A leucine that offered both its backbone and its side chain to the binder was the most distinctive residue of this site. It lay on a strand of the target, a bacterial hypervirulence associated TUDOR domain-containing protein (the sequence may cover just one domain), and the binder was a nanobody. All structures and binding outcomes here came from computation, and none was measured in an experiment.

Target sequence: MTEKHEPFSKGDRVAWNWGEGTGEATVVDTHTEDICLNIKGTDVKRRATPEDPAYTLRQDDGDRVLKSGSELTLIKKGDGK

Starting nanobody: EVQLVESGGRLVRTGGSLRLSCAASGFTSGKFLMGWFRQAPGKEREVVAAINISSGSTTHASFVKGRFTISRDNAKNTVYLQMNSLKPEDTAVYYCAATEVGYVRYFADAPYWGQGTQVTVSS

Predicted starting complex, target first:
């Protein structure tokens, strides 16, 4: 039985490392197939499978971010909404 | 190396307030997530609040419902948990934890922990 990773859920608070800083956001959507989104005029792509999903996240200022689950650290589980 | 020392846990009455402190040392960058977990007898350790050292952004567990506030004093390398309107169900050992963001998949698996400080809330 494979227990690869627990998928993140809508409402979960997550963080990631980039360059000299970090980011954090709330999960708003899960993608189980390859996904391309245009975010602030740039196409952002992530590979995704049901076993290794990608996530649309929303930062506190309203900006969207697209990240693979492998890039994320779970801070807190949401309440499921 | 990162070291965390908690203080401030004690016995308080229902409705009371308490401030926990976590003195941190050994940070080499600002890319840390720090926060508080608690573990009551017979329960799993659960996140109470976290602060992103780089951004200053805070996250609080739903059960806190505005009663607890995490904060940081960068000049003293200290993270605080202000706990108000305490209830008996808040009785637990409270742990300070820290990780570099991206080092672990779950904050609950953080590599750095304090020894814990007991908070007991009586009727």
């Amino acid at each position: 039985m494979t227990e690869k990773h627990e998928p993140f859920s809508k409402g979960d608070r997550v963080a990631w490392n980039w360059g000299e800083g970090t980011g954090e956001a709330t999960v708003v959507d899960t993608h189980t197939e390859d996904i391309c989104l245009n975010i602030k005029g740039t196409d952002v792509k992530r590979r995704a499978t049901p076993e290794d999903p990608a996530y649309t996240l929303r930062q506190d200022d309203g900006d969207r971010v697209l990240k693979s689950g492998s890039e994320l650290t779970l801070i807190k589980k949401g309440d499921g909404k | 190396e990162v070291q965390l020392v908690e203080s401030g846990g004690r016995l308080v009455r229902t409705g009371g307030s308490l401030r926990l402190s976590c003195a941190a040392s050994g940070f080499t960058s600002g890319k840390f997530l720090m926060g508080w977990f608690r573990q009551a007898p017979g329960k799993e350790r659960e996140v109470v609040a976290a602060i992103n050292i780089s951004s200053g952004s805070t996250t609080h567990a739903s059960f806190v419902k505005g009663r607890f506030t995490i904060s940081r004093d960068n000049a003293k390398n200290t993270v605080y948990l202000q706990m108000n309107s305490l209830k008996p169900e808040d009785t637990a050992v409270y742990y300070c934890a820290a990780t570099e963001v991206g080092y672990v998949r779950y904050f609950a698996d953080a590599p750095y922990w304090g020894q814990g400080t007991q908070v007991t809330v009586s009727s």

Numbering is sequential along each chain and follows no antibody scheme. In the starting model, CDR3 ran along the target strand carrying T73, I75 and that leucine, L74. CDR2 faced target T22 and E24, and CDR1 reached the turn around target G19 and E20. Each mutant was made from, and compared with, the best design so far, called the template.

V101N in CDR3 gave a far poorer predicted binder. The valine had rested against target A15, W16, N17 and T22, whereas the mutant could not be placed reliably on the target. Asparagine is similar in size but polar, so the likely problem was taking an amide out of water without supplying hydrogen-bond partners.

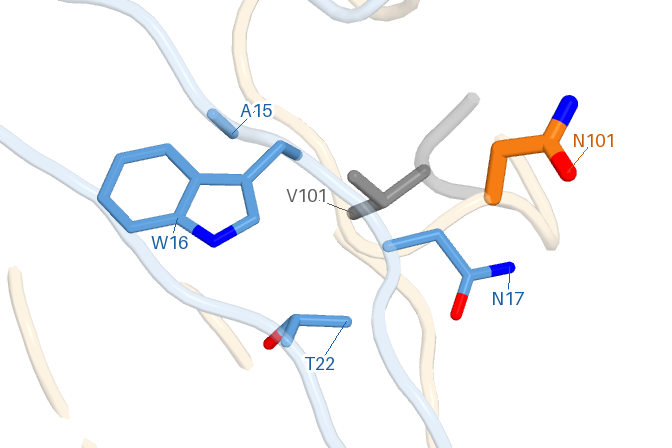
V101N laid onto the template's pose near target A15, W16, N17 and T22, with the old side chain gray, the new one orange and target residues blue. These views use one predicted model apiece and draw its polar contacts as dashes; only those that persist from model to model count as bonds in the text.

F107P, also in CDR3, ranked far lower. F107 had shared a main-chain hydrogen bond with target L74, and with proline no convincing complex emerged. Proline lacks a backbone NH and restricts the chain's shape, either of which could disrupt strand pairing, though losing the aromatic ring may also have mattered.

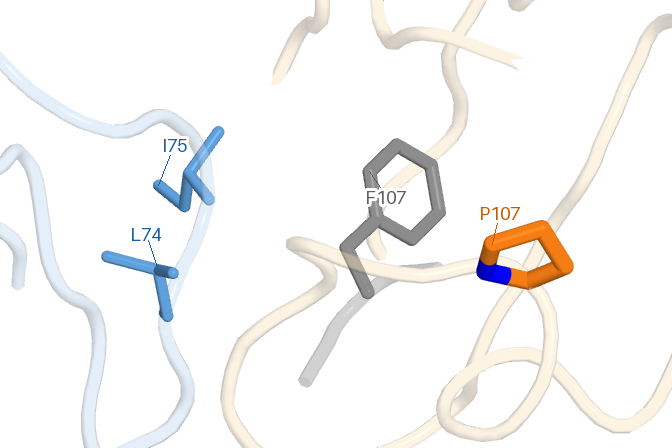
F107P laid onto the template's pose beside target L74 and I75.

With L33G in CDR1, predicted binding was greatly reduced. The leucine had made a nonpolar contact with target I75, and the mutant's placement was uncertain. Glycine leaves nothing to cover that isoleucine and makes the backbone more flexible, and both effects plausibly contributed.

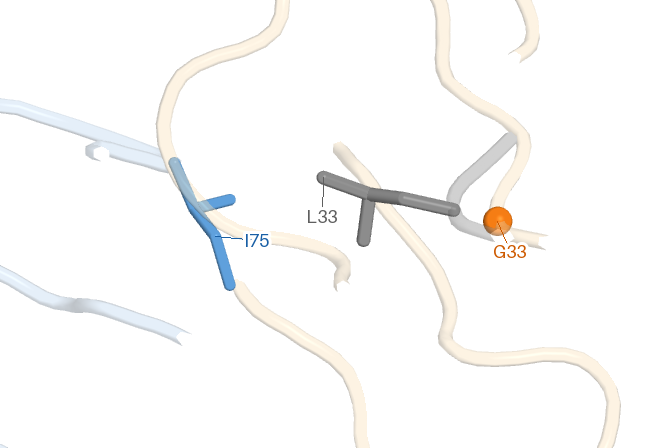
L33G laid onto the template's pose next to target I75.

S55D in CDR2 left predicted binding about unchanged. Serine had grazed target E24, and aspartate only brushed target T22. Hydrogen bonds from binder K31 to target N17 and from binder S57 to target E24 disappeared, suggesting that neither was essential. The template kept its serine.

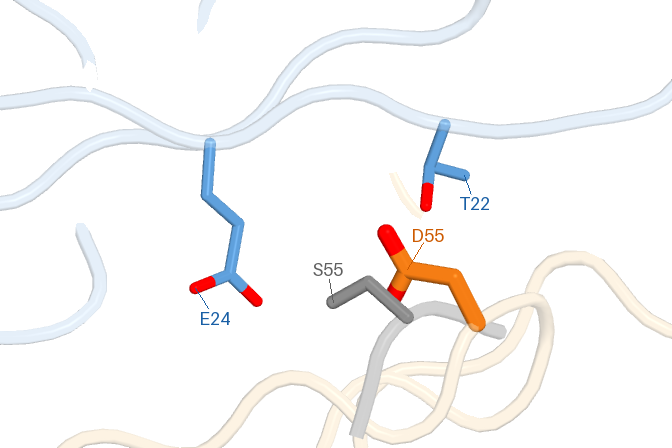
S55D with target T22 and E24.

The CDR3 mutant V104T ranked about level with the template. Both residues hydrogen-bonded to target T73 through their backbone, and threonine has nearly the same branched shape as valine, which probably made the swap easy. Binder K31 again lost its bond to target N17.

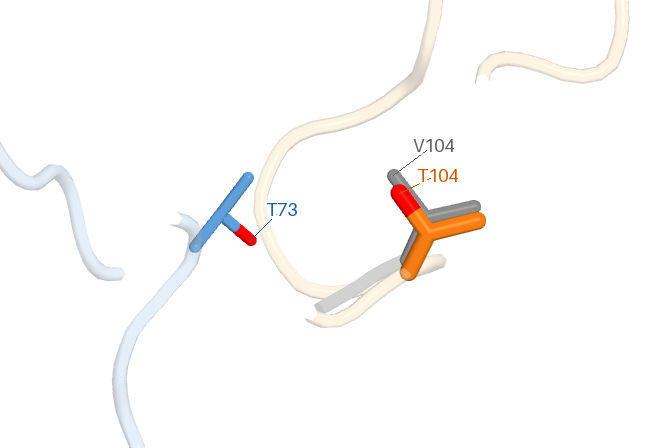
V104T beside target T73.

Y106I, further along CDR3, was neither a better nor a poorer predicted binder. Isoleucine leaned on target L74 as tyrosine had, and binder K31 picked up a contact with target G21. Nonpolar surface seemed sufficient against L74, with no evident need for a ring or hydroxyl.

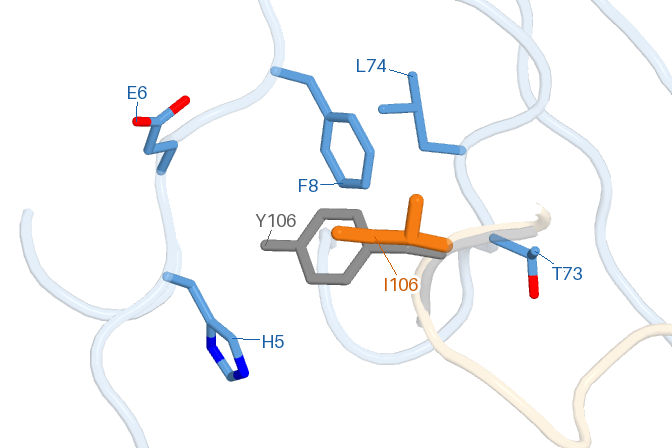
Y106I among target H5, E6, F8, T73 and L74.

The double mutant V101M/R105K was expected to be a weaker binder. In the template, V101 covered the patch around target A15, while R105 lay against target F8, hydrogen-bonded to the backbone of E6 and paired its main chain with L74. The mutant had no dependable pose. Methionine may have been too long, or lysine a poor substitute for arginine's flat guanidinium group, but the two effects could not be separated.

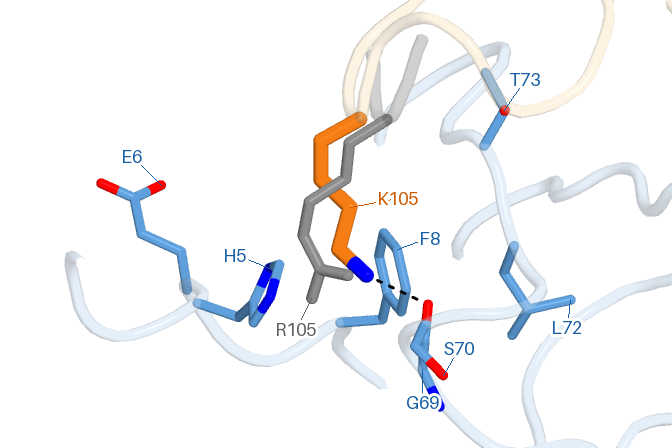
R105K with nearby target residues including H5, E6, F8 and T73.

N52T in CDR2 made no real difference to predicted binding. Asparagine had hydrogen-bonded to target T22 and E24, while threonine kept only the bond and packing with E24. Binder K31 also lost its bonds to target N17 and G19 and its contact with T22. This small polar network apparently contributed little net benefit.

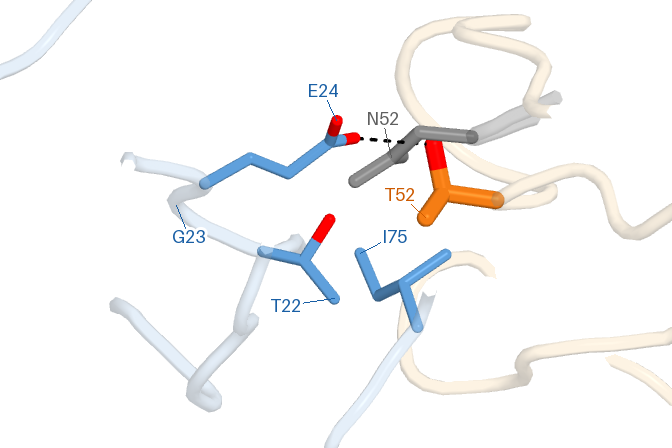
N52T facing target T22, G23, E24 and I75.

G102A in CDR3 ranked about the same as the template. The backbone hydrogen bond to target T73 survived, so there seemed to be room for a methyl group. Binder K31 traded its bond to target N17 for a contact with G21.

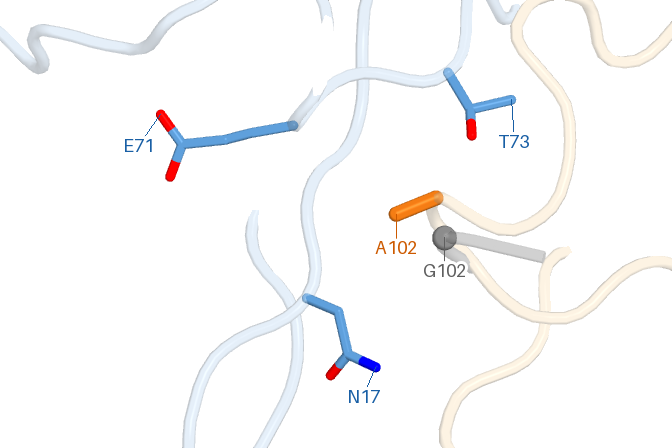
G102A near target N17, E71 and T73.

V104Y reduced predicted binding. Valine had held target T73 through a backbone hydrogen bond, but the tyrosine mutant settled into no clear binding mode. Since threonine had been tolerated, a compact, beta-branched residue may suit this stretch of CDR3 better than a large ring.

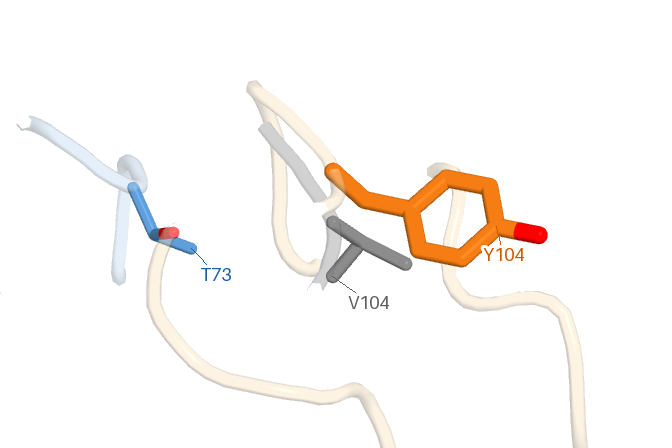
V104Y beside target T73.

N52L gave a better predicted binder and became the template. Leucine gave up asparagine's hydrogen bonds to target T22 and E24 and packed against both residues instead. Threonine and glutamate carry nonpolar carbons as well as polar groups, and covering those can be worth more than surface hydrogen bonds that compete with water. That reading also fitted the neutral N52T, which dropped a bond but offered less nonpolar surface than leucine.

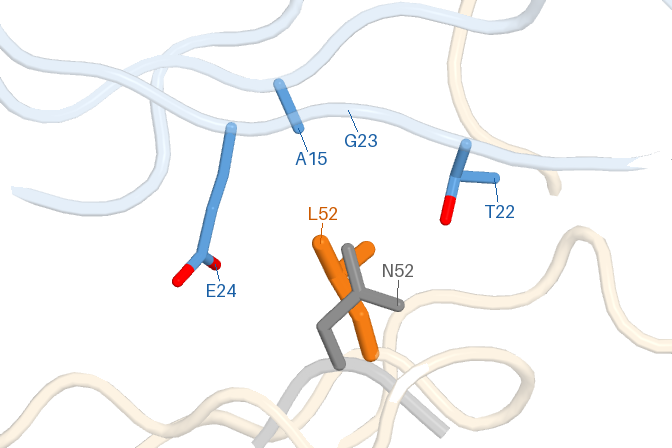
N52L facing target A15, T22, G23 and E24.

G30S/Y103L, spanning CDR1 and CDR3, ranked higher, and both mutations were carried forward. Position 30 had no consistent target contact before or after, and position 103 only skimmed target T73 with either side chain. The contacts did not explain the gain, and neither mutation could be credited alone.

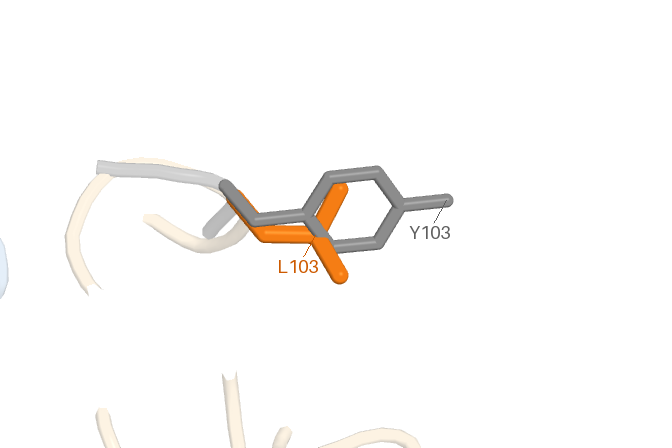
Y103L, with no target residue close enough to be drawn.

After I53V in CDR2, predicted binding was essentially unchanged. Neither residue engaged the target steadily, so trimming one carbon presumably took nothing from the interface. Isoleucine stayed in the template.

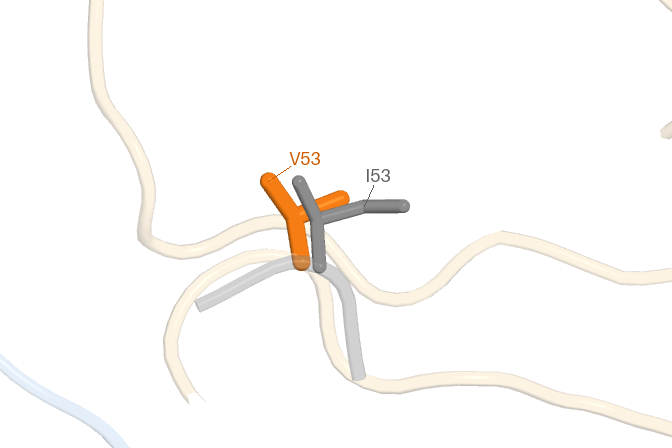
I53V, with no target residue within drawing range.

L52F/Y106R was expected to be a much weaker binder. Phenylalanine kept the contacts with target T22 and E24 and added A15 and I75, arginine still lay against target L74, and binder F107 gained a contact with target I75. However, hydrogen bonds from binder S54 to target T22 and from binder R105 to the target E6 backbone were lost. The ring may have crowded the interface, or the charge may have been unwelcome beside L74. Whichever was responsible, touching more residues did not make a better design.

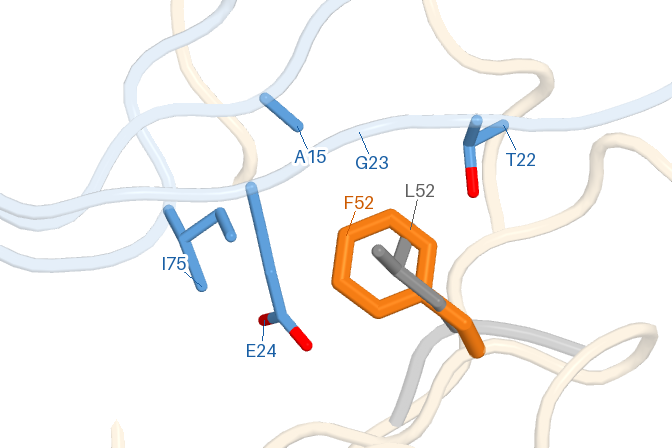
L52F among target A15, T22, G23, E24 and I75.

T59W in CDR2 ranked far below the template. Threonine had fitted against target R13, I75 and K76 and, in this template, hydrogen-bonded to E24. Tryptophan touched R13, I75 and K76 too, but lost the bond. Its bulk was a plausible cause, perhaps along with the missing hydroxyl.

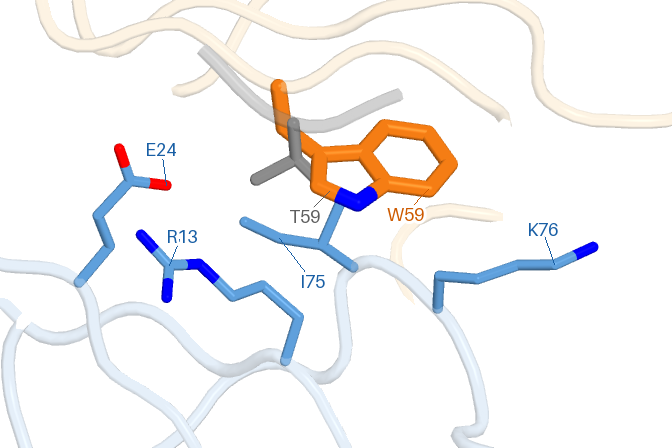
T59W with target R13, E24, I75 and K76.

F107N sharply reduced predicted binding. Where phenylalanine had paired its backbone with target L74, the mutant yielded no trustworthy arrangement. Asparagine retains the backbone NH that proline lacks, so that group alone could not explain both results. More likely, the phenylalanine side chain helped hold CDR3 in the shape needed for pairing.

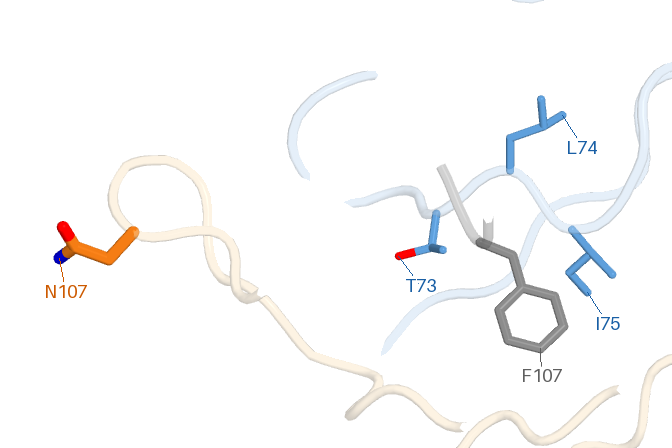
F107N laid onto the template's pose beside target T73, L74 and I75.

T28I in CDR1 improved predicted binding and joined the template. Neither side chain had a lasting contact with the target. Nearby, binder S30 gained a hydrogen bond to the backbone of target E20, while binder K31 left target T22 and binder T59 lost its bond to target E24. The effect was probably indirect, perhaps a shift in CDR1. Doing without the T59 bond here also pointed toward bulk as the trouble with T59W.

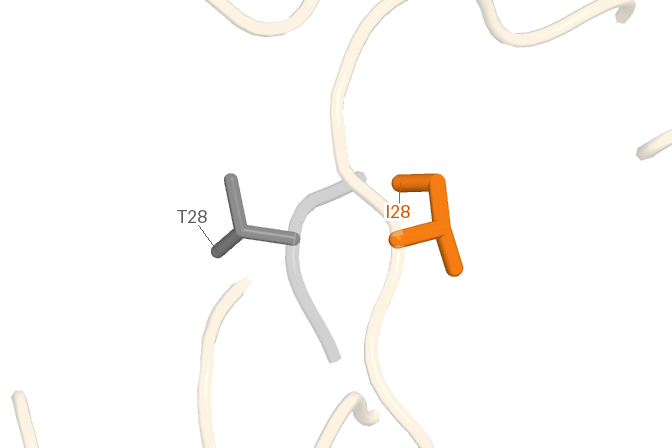
T28I, with the old binder laid onto the new pose and no target residue close enough to be drawn.

S30K produced a poorer predicted binder. Serine's bond to the target E20 backbone gave way to glancing contacts with E20, G21 and T22. Further off, binder V47 lost target K76, binder V101 lost its packing against target N17, and the main-chain bond between binder F107 and target L74 disappeared. A lysine near a glutamate can look attractive, but the short hydroxyl apparently fitted this turn better.

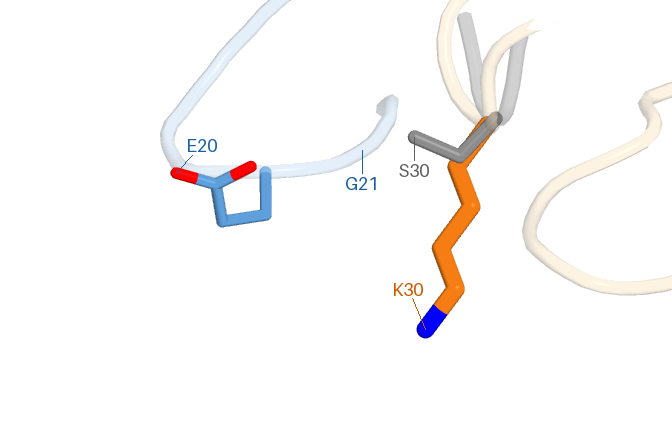
S30K next to target E20 and G21.

K31L in CDR1 ranked about even with the template and was not kept. Lysine had rested on target N17, whereas leucine sat against E20 and G21. Together with the K31 contacts that came and went in earlier neutral mutants, this suggested a tolerant edge of the interface.

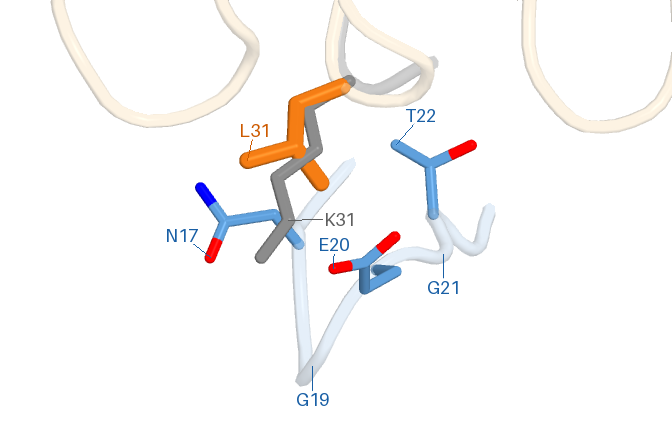
K31L among target N17, G19, E20, G21 and T22.

The best design overall was T28I/G30S/N52L/Y103L. It was a far better predicted binder than the start, although its modelled interface was only moderately confident.

Final nanobody: EVQLVESGGRLVRTGGSLRLSCAASGFISSKFLMGWFRQAPGKEREVVAAILISSGSTTHASFVKGRFTISRDNAKNTVYLQMNSLKPEDTAVYYCAATEVGLVRYFADAPYWGQGTQVTVSS

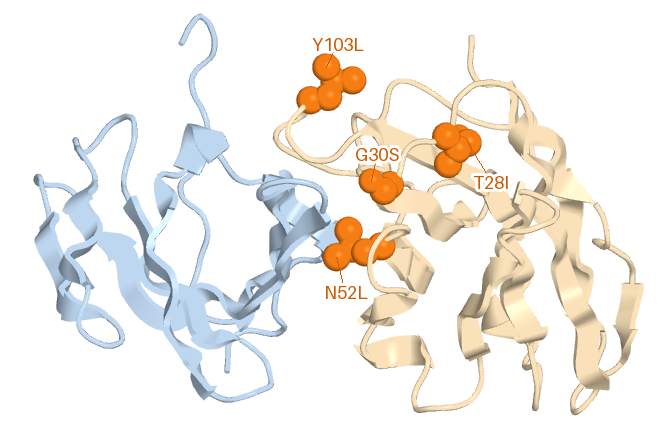
The whole final complex, with the target pale blue, the binder pale orange and side chains that differ from the start as orange spheres.

For this target, the predictions favored a CDR3 laid along the T73 and L74 strand, held by backbone hydrogen bonds from binder positions 102, 104, 105 and 107. Side chains appeared to matter even there, with phenylalanine preferred at 107 and a compact valine or threonine at 104. Around that pairing, they favored a small nonpolar residue at 101 over target A15 and W16, leucine at 33 against target I75, leucine at 52 by target E24, and tyrosine or isoleucine at 106 against target L74. Short hydroxyl side chains suited 30 and 59, and isoleucine at 28 seemed to help indirectly. Binder L103 and R105 were worth retaining, though neither was tested alone.

Binder positions 31, 53, 55 and 102 tolerated the mutations tried. The changes to avoid, by these predictions, were asparagine at 101, proline or asparagine at 107, glycine at 33, lysine at 30 and large aromatics at 59 or 104, along with the pairs V101M/R105K and L52F/Y106R.